Interviewer: How does a nanobody hold on to a largely helical surface where charged side chains lie beside small nonpolar ones? The target is 4a-hydroxytetrahydrobiopterin dehydratase from Kazachstania.

Its sequence is: MYNKSLRVNAVKVGLKEVKGLLVDNAPLSQWQIRNNDSNLVRECTFKTFEQTWGFLTQVSMRAHLWGHHPTVTTTYNKVRIELTTHDIANDSTDLSNCGAISDIDIKLAKQIEKYLELYKSEE

The starting nanobody is: QVQLQESGGGLVQAGGSLRLSCATSTHLSNLRYVAWFRQAPGKEREFVAVLYIKSGSADYANSVKNRFTISRDNAKNTVYLQMNSLKPEDTAVYYCAAEDPNDDPDDPFGKINWGQGTQVTVSS

Co-folded model of the target and the binder:
Amino acid sequence: MYNKSLRVNAVKVGLKEVKGLLVDNAPLSQWQIRNNDSNLVRECTFKTFEQTWGFLTQVSMRAHLWGHHPTVTTTYNKVRIELTTHDIANDSTDLSNCGAISDIDIKLAKQIEKYLELYKSEE
Amino acid sequence: QVQLQESGGGLVQAGGSLRLSCATSTHLSNLRYVAWFRQAPGKEREFVAVLYIKSGSADYANSVKNRFTISRDNAKNTVYLQMNSLKPEDTAVYYCAAEDPNDDPDDPFGKINWGQGTQVTVSS
């Protein structure tokens, strides 16, 4: 049985606005803008392999519910998450070579930080 | 909605210390975090420190790490920012912020509520 995917029309967020959102949201303070201003990137390290895959499982399930899937790179207890949205660039660039940061990317970044908070109490 | 009130600002000489207080209108246990930000004249608002209430863990901006300490008093519903070794570049209006609780399971964050700010001035 599938939960209905949250269908949100992705809206490009301008770079100035993205930077403001990262500043104003304290949990987003460790997210970085990369790849010619097209990606949000978060790197994190967990105490255990089990926590790492607990976190990744939560991220993957939420990403699928929202129909917006990140790039995830993991080795043992280290994770790199990259968020971008393809096919929303508004300028005349080649869409096949770049994405842009959208409101869905910001929303998922906020949710990822909520999952990371679950592992902060395990010292 | 959560209301926040800062206090403790003032004029201090470089190298001095101040402690800011952020009183919240709700029990701290109802909040995910309480954070401090600052804004100097003509500059953008910047993150200073955050305290995650449930875990008790804290994060700091690099510019204040090892000089500022965030803490709390649960009985008073108050979060503190202890500022030591103050520098003229720490001069700013300091704001505390907290997210209103959000009961929408598909929205990971609530709306951010800001206090009105307290002025900190560090003279050389």

Designer: It has to cover nonpolar surface without stripping water from charges that then find no partner. The structures and binding effects here may be plausible, but all are computed, not measured. Numbering runs sequentially along each chain, without an antibody scheme, and every mutation is in the binder.

Interviewer: The first variant has R32I and S55T. In CDR1, R32 forms a salt bridge with target E117, while S55 in CDR2 rests against target K120. True or false: the pair is predicted to favor binding relative to the start.

Designer: False; it is predicted to disfavor binding strongly, and no reliable pose emerges. Isoleucine cannot keep the salt bridge, which may matter, but the two effects cannot be separated.

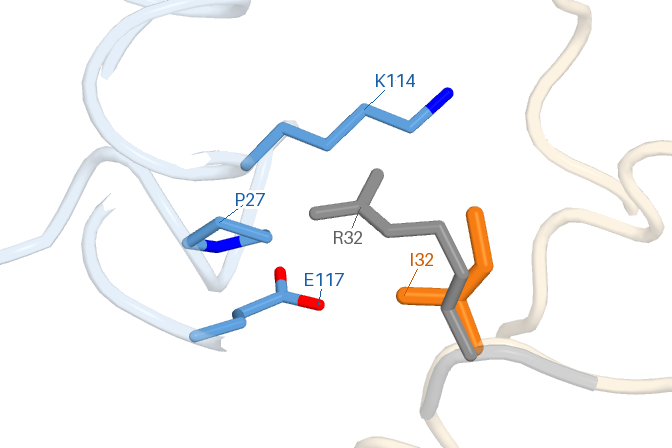
R32I is shown near target P27, K114 and E117, with the old side chain gray, the new one orange and target residues blue. These views use one predicted model apiece and draw its polar contacts as dashes; the discussion ignores those that don't recur across predictions.

Interviewer: Take R32T, S55L and D59Y. The first two alter those same contacts, and D59 in CDR2 forms a salt bridge with target K120. How does predicted binding compare with the start?

Designer: It is expected to be far worse, with the binder's placement uncertain. Removing the charged partners of both target E117 and K120 is a plausible cause, though S55L could also contribute.

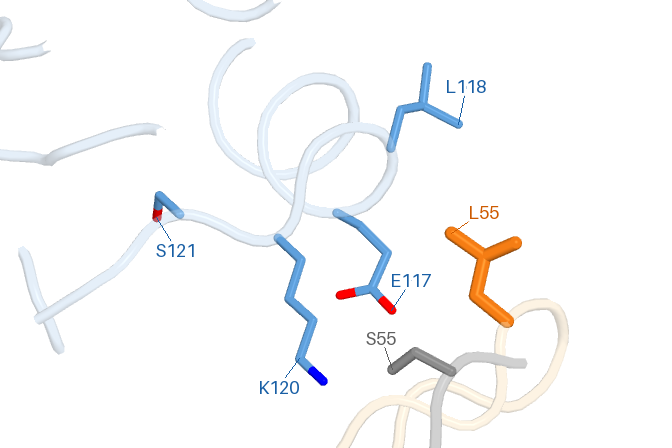
S55L is shown with target E117, L118, K120 and S121.

Interviewer: In CDR1, A35 grazes target A26, and in CDR2, Y52 lies against target E117 and K120. What do A35V and Y52D together do to the modelled interaction?

Designer: They loosen it greatly compared with the start, leaving no dependable pose. Aspartate removes a broad ring and could be repelled by target E117, while valine might crowd its surroundings.

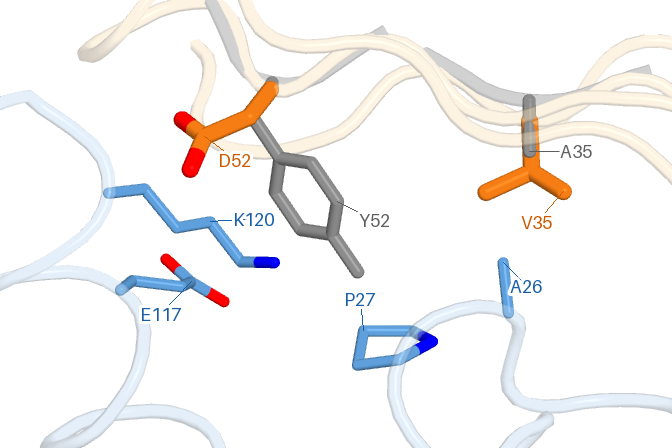
Y52D and A35V are shown with target A26, P27, E117 and K120.

Interviewer: Now S55T, P105G and F109W. S55 meets target K120. In CDR3, P105 has no lasting target contact, and F109 just brushes target K110. Is this variant predicted to bind more tightly than the start?

Designer: No, less tightly. Its predicted placement is too uncertain for contacts to explain why. Glycine might make the loop floppier, or either larger side chain might fit poorly.

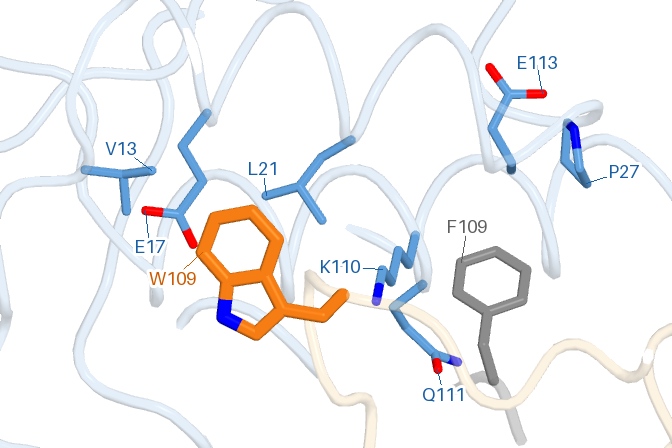
F109W is shown with target residues including V13, E17, L21 and K110.

Interviewer: D59L alone replaces the acid that pairs with target K120. My claim is that this variant and the start are predicted to bind about equally. True or false?

Designer: False; the variant is predicted to bind worse, with no settled pose. This single mutation suggests that the acid is useful, since leucine is similar in size but offers nothing to the lysine's charge.

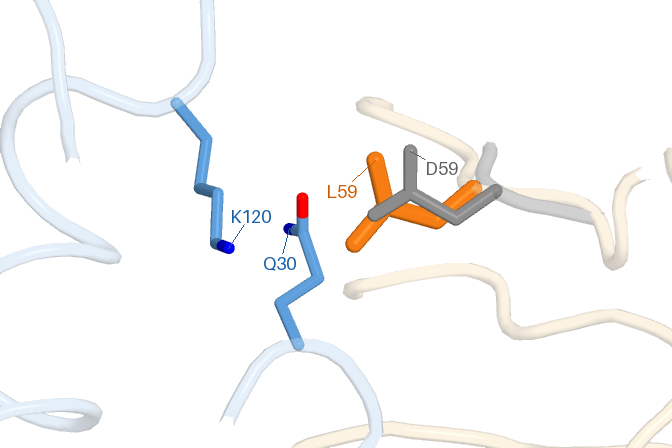
D59L is shown with target Q30 and K120.

Interviewer: S55L alone changes the serine beside target K120. True or false: it is expected to favor binding over the starting design.

Designer: False; it is expected to disfavor binding heavily. There is no trustworthy pose to inspect, but a larger, purely nonpolar side chain probably suits this charged neighborhood badly.

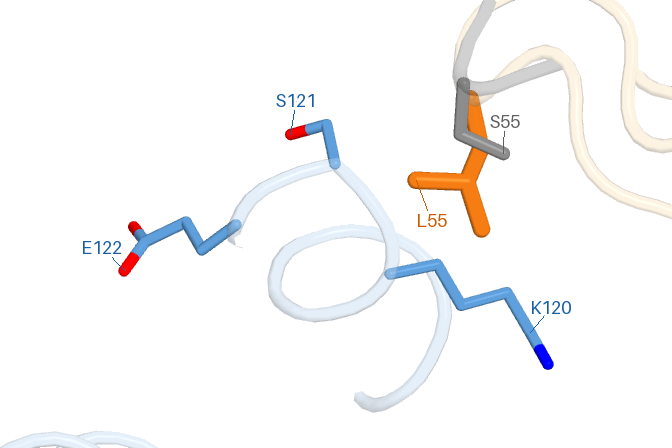
S55L is shown with target K120, S121 and E122.

Interviewer: P105A replaces a CDR3 proline that has no consistent contact with the target. How does this variant compare with the start?

Designer: It is predicted to bind comparably. The alanine skims target K114, and binder P108 gains contact with target D103, apparently to little effect. The proline ring seems dispensable here, but the mutation is not kept.

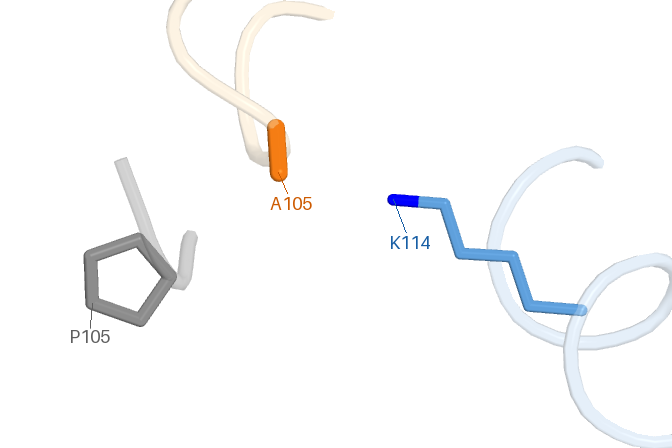
P105A is shown with target K114.

Interviewer: Y33 in CDR1 covers target A26 and P27, and F109 lightly touches target K110. Tell me what Y33W with F109Y does to the interaction.

Designer: The pair is predicted to loosen it sharply relative to the start, and the pose becomes uncertain. Both residues stay aromatic, so that alone is not enough. The larger ring at 33 or the added hydroxyl at 109 may be hard to accommodate.

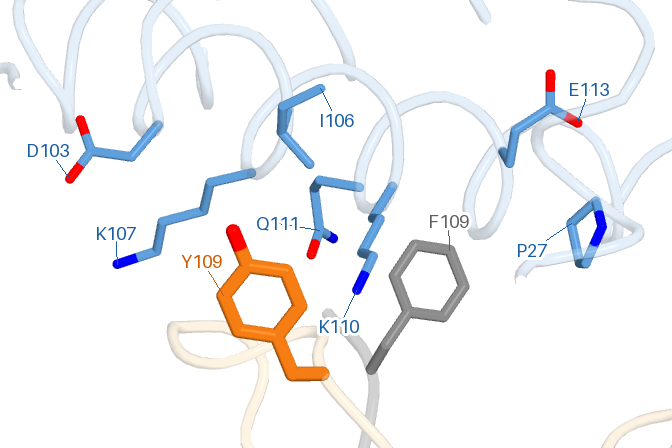
F109Y is shown with target residues including P27, K107, K110 and E113.

Interviewer: Consider Y52T, D59Y and F109W. Y52 leans on target E117 and K120, D59 pairs with that same lysine, and F109 grazes target K110. Is this variant expected to bind more tightly than the start?

Designer: No, the prediction is far weaker binding, without a reliable pose. Losing the acid fits the D59L result, but losing the ring at 52 or enlarging the one at 109 could matter too.

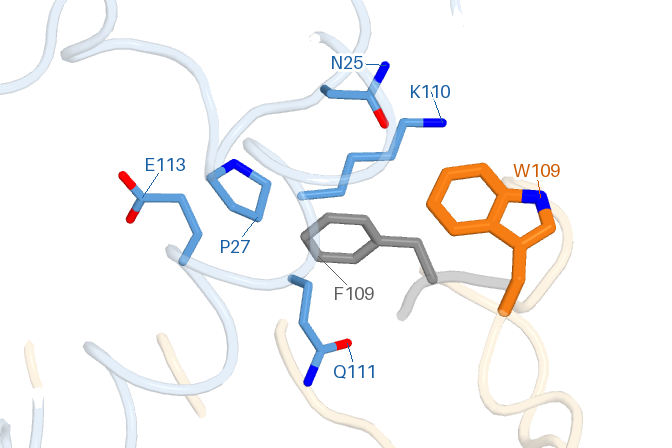
F109W is shown with target N25, P27, K110, Q111 and E113.

Interviewer: S55Q and P108I change the serine against target K120 and a CDR3 proline against target K107. True or false: this variant and the start have about equal predicted binding.

Designer: False; the variant is predicted to bind better and becomes the best design so far. Q55 rests against target E117. I108 contacts target D103, I106 and K107, and makes a backbone hydrogen bond to target K110. Isoleucine may help by supplying a branched nonpolar surface and freeing the backbone from proline's ring, though either mutation could drive the gain. Since glutamine is accommodated at 55, leucine's problem there was probably more than size.

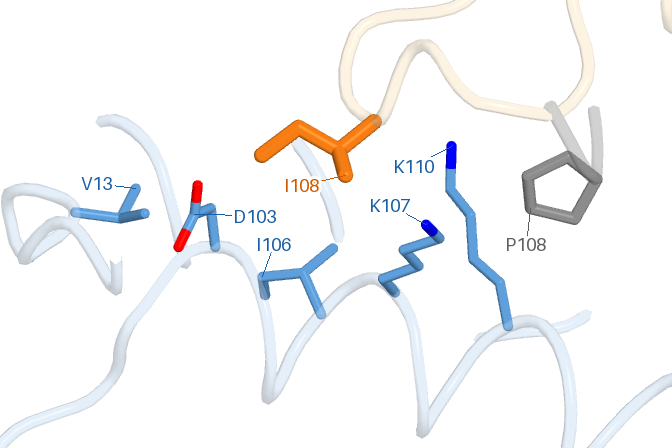
P108I is shown with target V13, D103, I106, K107 and K110.

Interviewer: On that design come V50P, G56Q and I108R. In CDR2, V50 sits against target A26 and G56 just reaches target E122, while I108 has the contacts you described. True or false: these are predicted to favor binding.

Designer: False; they are predicted to disfavor it severely, and no clear pose results. Proline could distort the strand, glutamine could strain a turn, and arginine would bring positive charge near target K107 and K110. Any of these might be responsible.

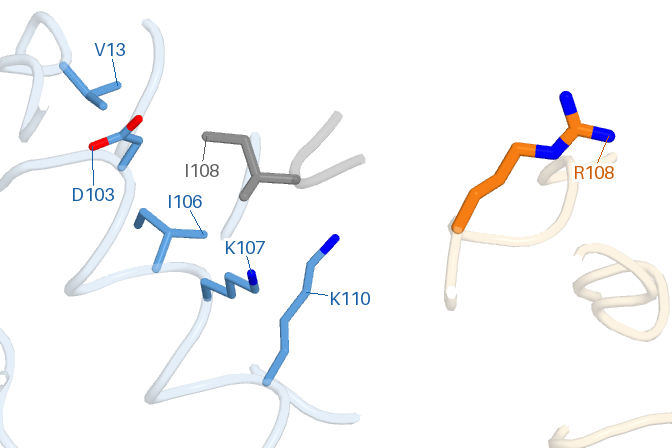
I108R is shown with target V13, D103, I106, K107 and K110.

Interviewer: Next are Q55S, D59E and P101D. Q55 touches target E117, D59 pairs with target K120, and P101 in CDR3 has no regular target contact. How does this compare with the best design so far?

Designer: It is predicted to bind better, so all three are carried forward alongside I108. The restored S55 hydrogen-bonds to target E117. E59 keeps the salt bridge and adds a hydrogen bond to target Q30, plausibly because glutamate reaches farther. D101 still has no regular target contact. Elsewhere, binder E99 gains a hydrogen bond to target N25, while binder R32 loses its packing against target P27 and K114. No single mutation can take the credit.

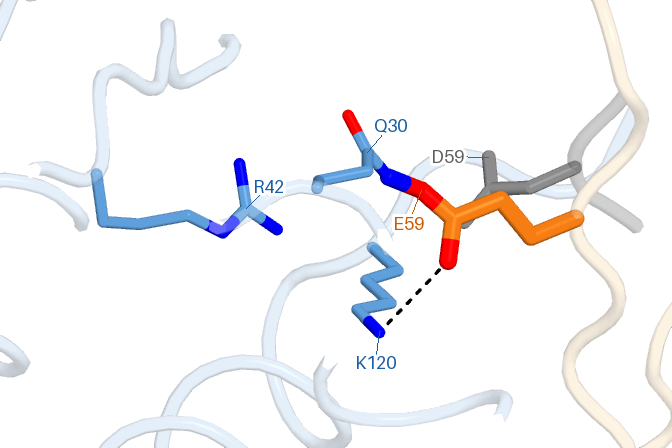
D59E is shown with target Q30, R42 and K120.

Interviewer: Y52 now lies against target P27 and E117, and A58 in CDR2 skims target S121 and E122. What do Y52L and A58N do to the interaction?

Designer: They are predicted to loosen it greatly against the best design so far, with no dependable placement. Leucine may be a poor substitute for tyrosine's flat ring and hydroxyl, although A58N clouds that reading.

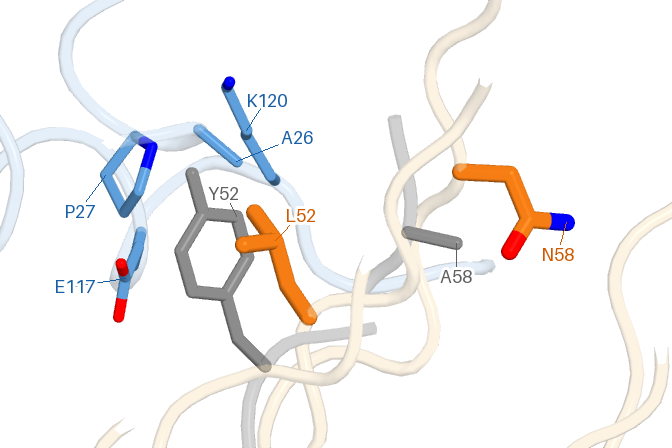
Y52L and A58N are shown with target A26, P27, E117 and K120.

Interviewer: In the best design so far, F109 nestles against target V13, E17 and L21. Is the F109S variant predicted to bind more tightly?

Designer: Yes, the prediction is tighter binding, and the mutation is kept. S109 has no persistent target contact, and the pose shifts. Binder R32 gains packing against target P27, K114 and E117. Meanwhile, binder E99 loses its hydrogen bond to target N25, binder D106 its salt bridge to target K107, and binder I108 its contact with target D103. These trades do not clearly explain the gain. Perhaps removing the ring lets CDR3 settle better, which would fit the poorer variants carrying tryptophan or tyrosine here, though those had other mutations.

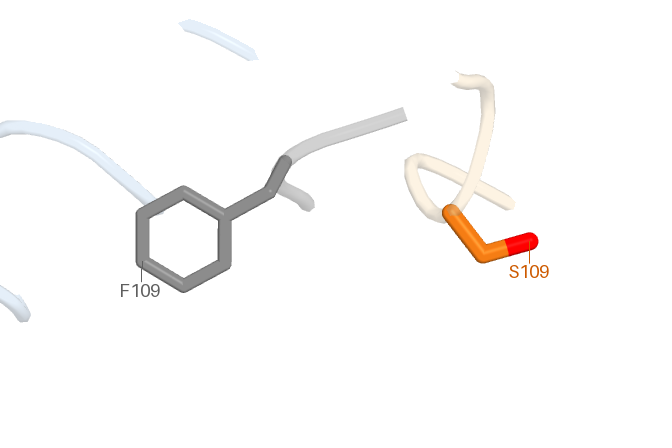
F109S is shown, with no target residue close enough to be drawn.

Interviewer: Take Y33M, Y52T and S57G. Y33 covers target A26 and P27, Y52 meets target E117 and K120, and S57 in CDR2 also touches that lysine. I claim predicted binding about equals that of the best design so far. True or false?

Designer: False; the variant is predicted to bind far worse, and its pose is unresolved. Losing two rings and a serine side chain probably removes much of the packing, but their shares are unknown.

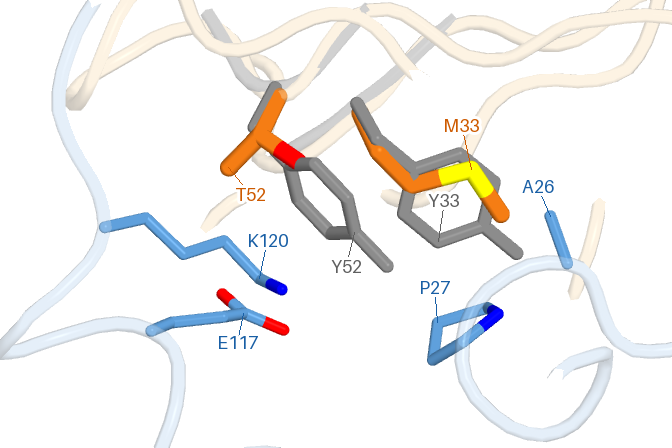
Y52T and Y33M are shown with target A26, P27, E117 and K120.

Interviewer: Which design is best overall?

Designer: The one carrying D59E, P101D, P108I and F109S. It is predicted to bind far better than the start, and its interface is modelled with confidence.

Its sequence is: QVQLQESGGGLVQAGGSLRLSCATSTHLSNLRYVAWFRQAPGKEREFVAVLYIKSGSAEYANSVKNRFTISRDNAKNTVYLQMNSLKPEDTAVYYCAAEDDNDDPDDISGKINWGQGTQVTVSS

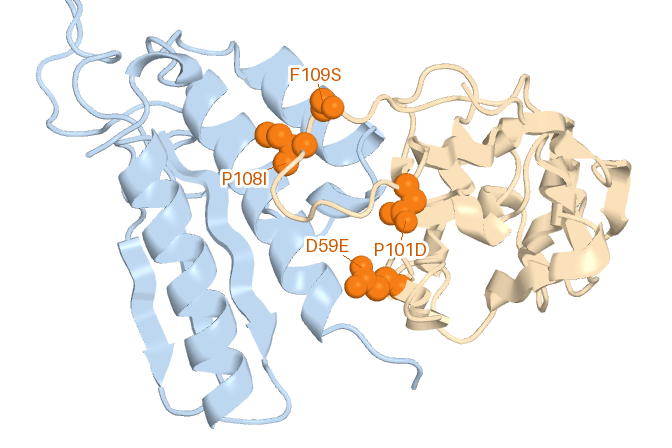
The whole final complex is shown with the target pale blue, the binder pale orange and side chains that differ from the start as orange spheres.

Interviewer: What does this target want from a binder?

Designer: The predictions favor nonpolar cover flanked by matched charges. Binder Y33, F37, F47 and V50 surround target A26, and the Y52 ring lies along target E117 and K120. Binder R32 and R45 pair with target E117 and D24, respectively, while an acid at 59 pairs with target K120. Of these positions, only 59 was changed alone, and the framework contacts were never varied.

In CDR3, the favored design has isoleucine at 108 against target K107, K110 and Q111, followed by a small serine at 109. In that pose, binder D106 pairs with target R62, and the loop hydrogen-bonds to target Q111, K114 and Y115.

The predictions argue for keeping 55 polar and 59 acidic, and against leucine at either. More tentatively, they argue against removing the charge at 32, replacing the tyrosines at 33 and 52, or putting a larger ring at 109.